The target is a DUF6968 domain-containing protein from Pseudomonadota, and the sequence shown may be just one domain of it. The binder is a nanobody (VHH).

Target sequence: MDNTPFVERRFELDGAPLVVRFQVPAMAPTGEFQCRWSIGWPEGEMAHRTCGEDGVQALTLAMQAVHDRLRDSAAYKTGRLTLWGQSDLDLPPSWTRGQLYTAPSPPGAKEPRQDD

Starting nanobody: QVQLVESGGGLVQPGGSLRLSCAASGFTLSDYNMGWFRQDPGKEREFVAALESEDGFAAYADSVKGRFTISRDNAKNTLYLQMNNPKPEDTAVYYCARLDSEYLLTGPRFYNYWGQGTQVTVSS

Predicted starting complex, target first:
């Protein structure tokens, strides 16, 4: 299914890797930016594109689309899909300050609420 | 009624070429994600290639990448699989299939409509 990815992330699914890939955001001939992504489900790869006004938006929305697909899966809902041993998949919009990004807070810093 | 009819199969020598056709009726082919699969007797259907409906983005199984090309002709409502440099391992019944999902999916269980298949035999 796949072209050379820009970035990828390996999740754990039933003790085996589940690989998600994002391609370099690029302008389509029709003028929008597109970011192609794939999820390497064991039963068959899922791939799509997400559109944005520029490459940053296209990439951000692609990460959100992947996050939605992962969280909607039976694997995730039953606790079989994890990232580094945890249920926080570290994709938008779950980039609130939680354990994955725990660092000494600056004095007076507001802690973001942990996402689902 | 949705129908898919494959043709163009046959005997081909290693290193040669063959083009499979899939004539679609009952729907506009360019409105749907389409795929090619192949099957050996007694085995599950194996993903070969898929073509995205609007942009024409193509995805290929690793085993055929660089050798096979999926394409379509919207005026003829026909999907193609160009098989270059075929190998004996490519011997199989080839099926054309339509996917109703907006996502490209490589699992055969996700495809809703199938043709009857066309045999490709690559001499060893």

The site centers on target strands carrying R36, W37 and M46 to R49, together with the adjoining loop, the N-terminus and R69 on a helix. All structures and binding outcomes here come from a prediction model, with nothing measured. Numbering runs sequentially along each chain, without an antibody numbering scheme. Replacements are always in the nanobody, and each variant is made from and compared with the working design, the best so far.

## Variant 1

What does L104I do in CDR3?

Prediction: It is predicted to be harmless, but brings no gain and is not kept. L104 touches target M1 and A47 and forms a backbone hydrogen bond with A47. Isoleucine is similarly hydrophobic, though the variant's placement is too uncertain to confirm these contacts.

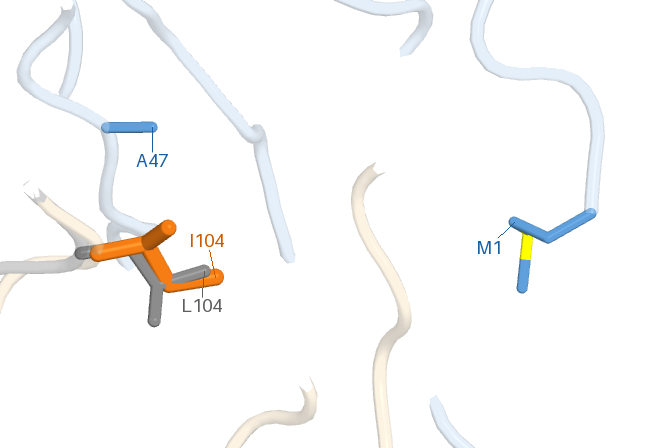
L104I near target M1 and A47, with the old side chain gray, the new one orange and target residues blue. Here and below, any dashes link polar atoms that lie close in one sampled model; a bond that most other predictions lack is treated as absent in the text.

## Variant 2

How does T106D, also in CDR3, affect binding?

Prediction: It is predicted to weaken binding. T106 rests against target M1 and hydrogen-bonds to the backbone of target E45. The variant has no reliable placement, but a negative charge beside that glutamate is plausibly unwelcome.

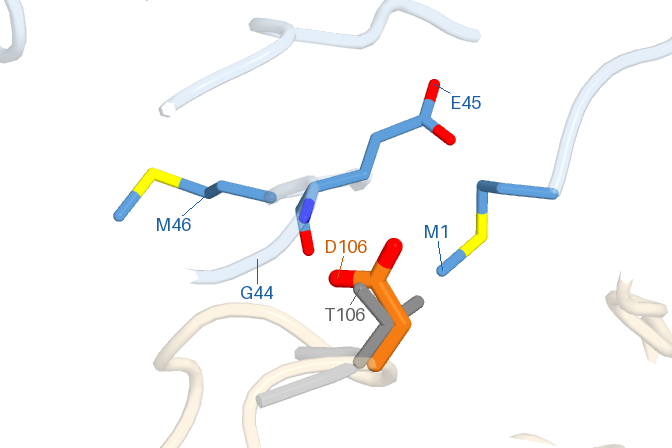
T106D laid onto the earlier design's pose, near target M1, G44, E45 and M46.

## Variant 3

What follows from F57Y/L105W, in CDR2 and CDR3?

Prediction: The result is a large predicted gain, and this becomes the working design. Y57 lies against target R36, as F57 does. Where L105 reaches only target M46, the broad tryptophan ring also covers W41, G44 and E45. Binder E102 gains a hydrogen bond to target H48. The wider coverage suggests W105 is responsible, though this pair alone cannot establish that.

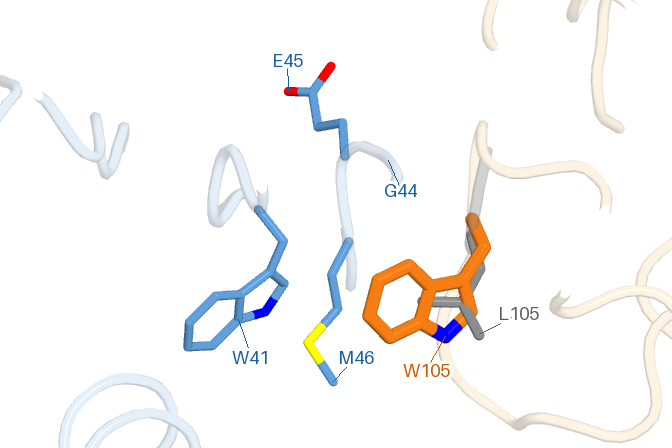
L105W with target W41, G44, E45 and M46.

## Variant 4

What happens with Y103F in CDR3?

Prediction: Predicted binding is about unchanged, so Y103 stays. Both rings nestle against target W37, M46, H48 and R69, but phenylalanine lacks the hydroxyl that bonds to R69. Binder E102 also loses its bond to H48, and binder D62 approaches the like-charged target D2. The ring appears to matter more than its hydroxyl.

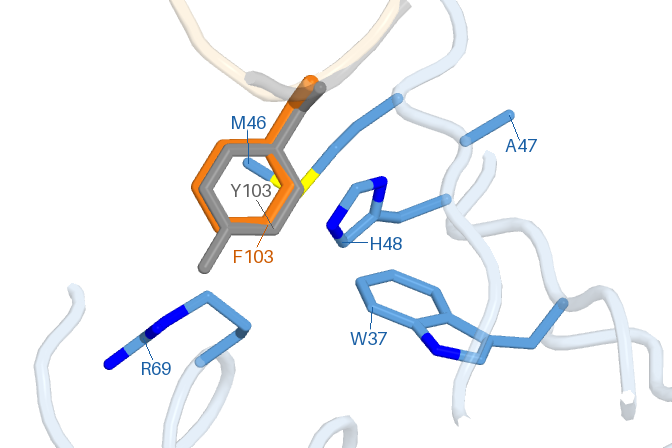
Y103F among target W37, M46, A47, H48 and R69.

## Variant 5

How does L104R fare?

Prediction: This variant is predicted to bind more weakly. Arginine keeps the backbone bond to target A47 and leans against that residue, but brings positive charge near target R36. Repulsion is a likely cause, and binder D55 also loses a hydrogen bond to target Q34.

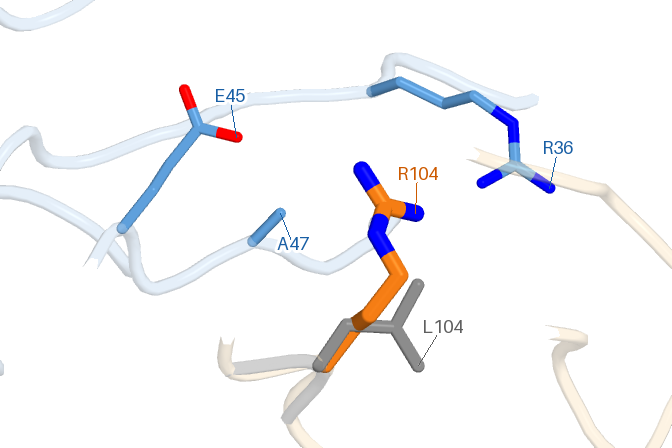
L104R near target R36, E45 and A47.

## Variant 6

What is the effect of T106D/F110I in CDR3?

Prediction: The pair is predicted to impair binding greatly. In the working design, T106 grips target E45 and F110 rests on target E43. The new arrangement is uncertain. T106D is already unfavorable alone in the starting design, so the share due to F110I is unknown.

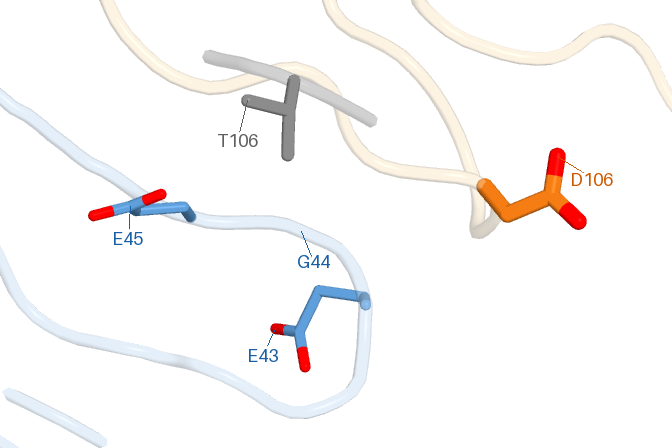
T106D laid onto the earlier design's pose, near target E43, G44 and E45.

## Variant 7

What does Y103W/L104F do?

Prediction: It brings a large predicted loss. The model cannot settle on a placement to compare with Y103's fit against target W37 and H48, or L104's backbone bond to target A47. Enlarging both neighbors may crowd the strand, but neither can be singled out.

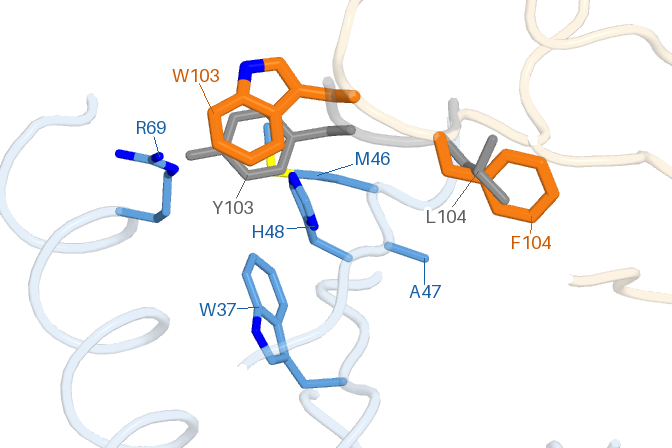
Y103W/L104F near target W37, M46, A47, H48 and R69.

## Variant 8

How does Y57G/T106I affect binding?

Prediction: It is predicted to be very harmful. Glycine removes the ring lying on target R36, while isoleucine removes the threonine hydroxyl beside target E45. Either could matter, and the modelled complex is too uncertain to separate them.

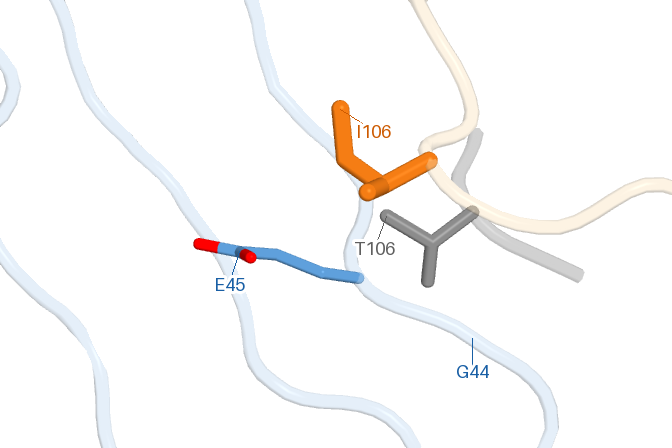
T106I beside target G44 and E45.

## Variant 9

What comes of D55W/W105M, in CDR2 and CDR3?

Prediction: Binding is predicted to weaken sharply. W55 touches target T30, E32, Q34 and R49, but gives up aspartate's salt bridges to R36 and R49 and its hydrogen bond to Q34. M105 reaches only target M46. The new contacts apparently cannot offset the combined loss of charge pairing and loop coverage.

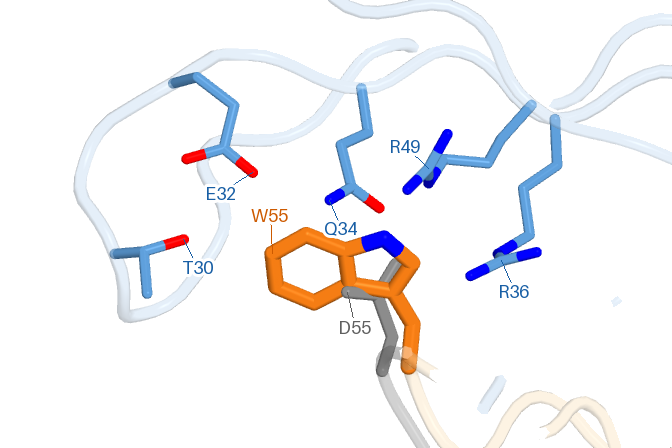
D55W near target T30, E32, Q34, R36 and R49.

## Variant 10

What happens with Y103L/W105R?

Prediction: The variant is predicted to bind far more weakly. It removes both aromatic rings that touch target M46, one extending toward W37 and the other toward W41. Losing these broad surfaces is a plausible cause, but no dependable placement shows what the new side chains do.

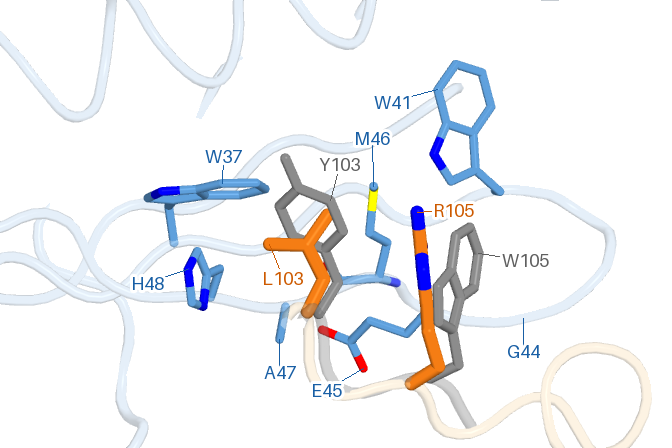
Y103L/W105R laid onto the earlier design's pose, near target W37, W41 and G44 to H48.

## Variant 11

How does D55S/L104V fare?

Prediction: The predicted loss is large. V104 preserves the backbone bond to target A47, whereas uncharged S55 only grazes target R36 and R49 and no longer bonds to Q34. The vanished salt bridges are the likelier explanation, although valine may contribute.

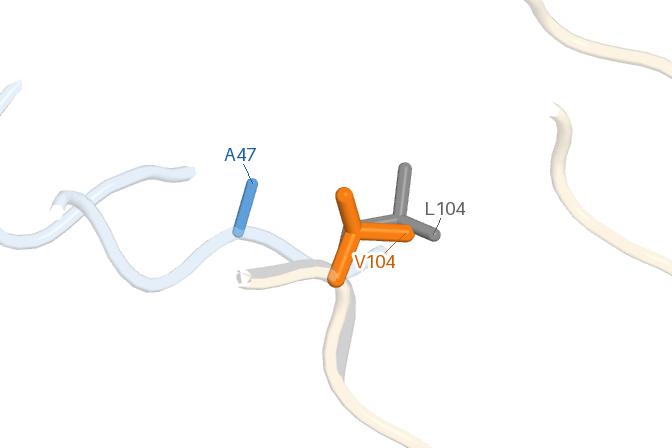
L104V beside target A47.

## Variant 12

What does Y103N do?

Prediction: It is predicted to impair binding severely. Asparagine still hydrogen-bonds to target R69 and touches M46 and H48, but no longer lies against W37 or R69. Binder E102 loses its bond to H48, as it does with Y103F. That comparison suggests the ring's surface is what counts here.

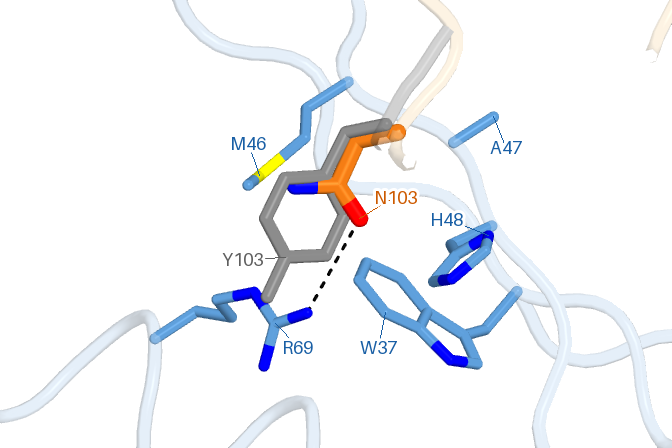
Y103N among target W37, M46, A47, H48 and R69.

## Variant 13

What follows from Y57D/R109S, in CDR2 and CDR3?

Prediction: The pair is predicted to be harmless, with no gain to carry forward. D57 stays against target R36 and adds a salt bridge to it, while binder L104 settles against target A47. However, binder D55 loses its bonds to R36 and Q34, and binder E54 its bridge to target R49. S109 gives up arginine's contact with target E43. Gains and losses may cancel.

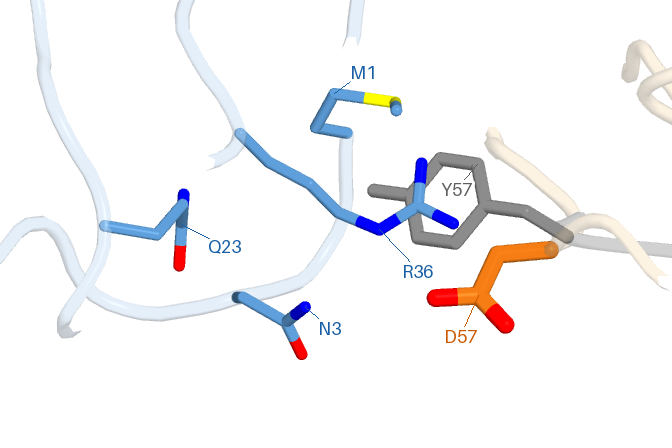
Y57D near target M1, N3, Q23 and R36.

## Variant 14

What is the effect of G56D/Y57F in CDR2?

Prediction: Predicted binding hardly moves, and the working design stands. Neither glycine nor aspartate at 56 makes lasting contact with the target, and F57 keeps the ring on target R36. Binder D55 loses its bond to target Q34 at no evident net cost.

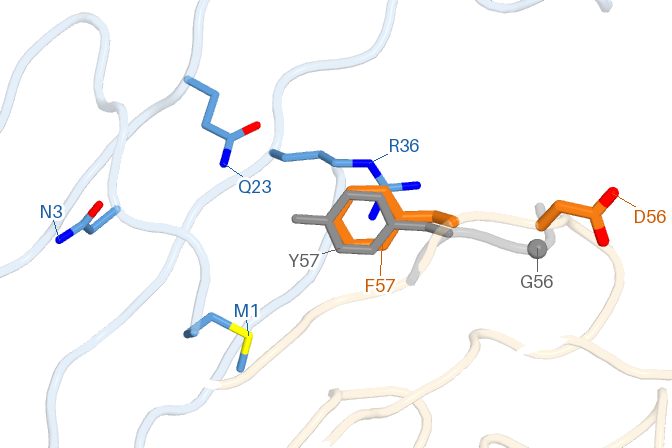
G56D/Y57F near target M1, N3, Q23 and R36.

## Variant 15

How does E54L/T106R, in CDR2 and CDR3, fare?

Prediction: It is predicted to be very harmful. Leucine cannot form E54's salt bridge to target R49. Arginine might seem to suit target E45, but it is much longer than the threonine that fits against that backbone. With the placement uncertain, the cause stays unresolved.

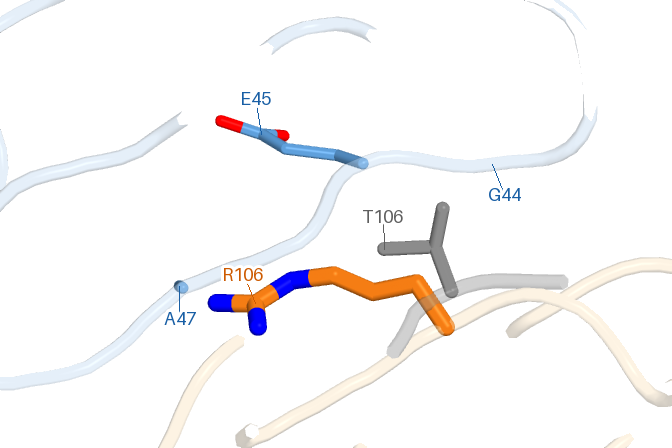
T106R laid onto the earlier design's pose, near target G44, E45 and A47.

## Variant 16

What does R109I do in CDR3?

Prediction: It is predicted to improve binding, and it joins the working design. R109 lies against target E43, whereas I109 has no persistent contact with the target. The contacts do not explain this gain.

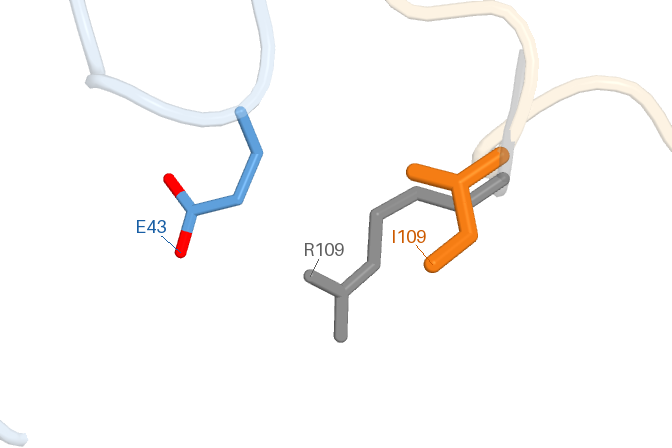
R109I near target E43.

## Variant 17

What happens with W105L?

Prediction: Binding is predicted to weaken greatly, so W105 stays. Leucine retains target M46 but uncovers W41, G44 and E45. Binder E52, D55 and E102 also lose bonds to target R49, Q34 and H48, respectively. This isolated reversal supports tryptophan as the main source of the gain from F57Y/L105W.

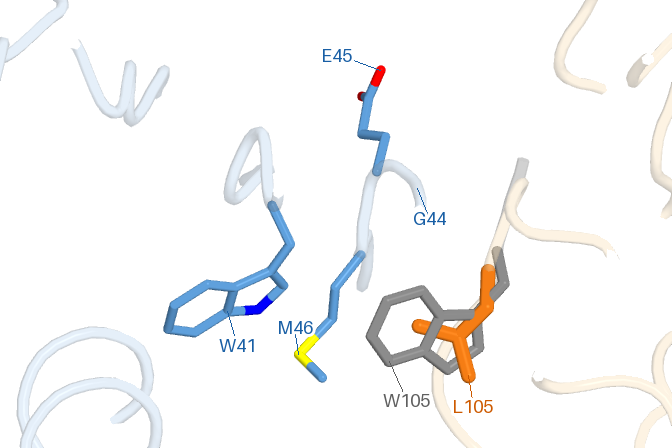
W105L with target W41, G44, E45 and M46.

## Variant 18

How does Y57F affect binding?

Prediction: It is predicted to be neutral, and Y57 is retained. Either ring lies against target R36, so the hydroxyl seems to add little.

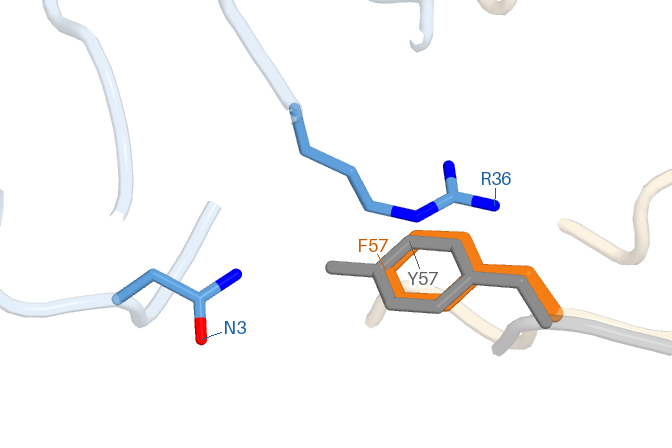
Y57F near target N3 and R36.

## The resulting design

The best design overall carries F57Y/L105W/R109I. It has a confidently modelled interface and is predicted to bind far more tightly than the starting nanobody.

Final sequence: QVQLVESGGGLVQPGGSLRLSCAASGFTLSDYNMGWFRQDPGKEREFVAALESEDGYAAYADSVKGRFTISRDNAKNTLYLQMNNPKPEDTAVYYCARLDSEYLWTGPIFYNYWGQGTQVTVSS

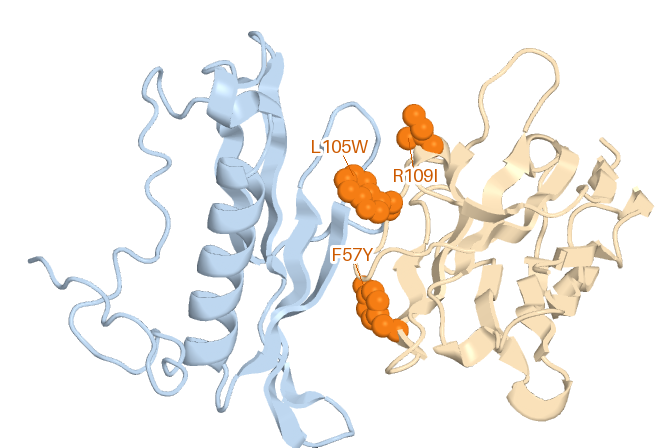
The final complex, with the target pale blue, the binder pale orange and side chains that differ from the start as orange spheres.

## What this target wants

The predictions favor two aromatic anchors in CDR3: tryptophan at 105, covering target W41 and G44 to M46, and tyrosine or phenylalanine at 103, against target W37, M46, H48 and R69. Binder L104 and T106 hold the backbone of target A47 and E45. Leucine and threonine remain the safest choices there, with F110 retained against target E43.

In CDR2, the predictions favor acidic E52 and D55 facing target R36 and R49, though E52 is never varied and D55 changes only in pairs. Position 57 accepts either phenylalanine or tyrosine. Isoleucine is preferred to arginine at 109, for reasons the contacts leave open.

The changes to avoid, on these predictions, are a smaller side chain at 105, a small polar one at 103, positive charge at 104, negative charge at 106 and, more tentatively, loss of the acid at 55.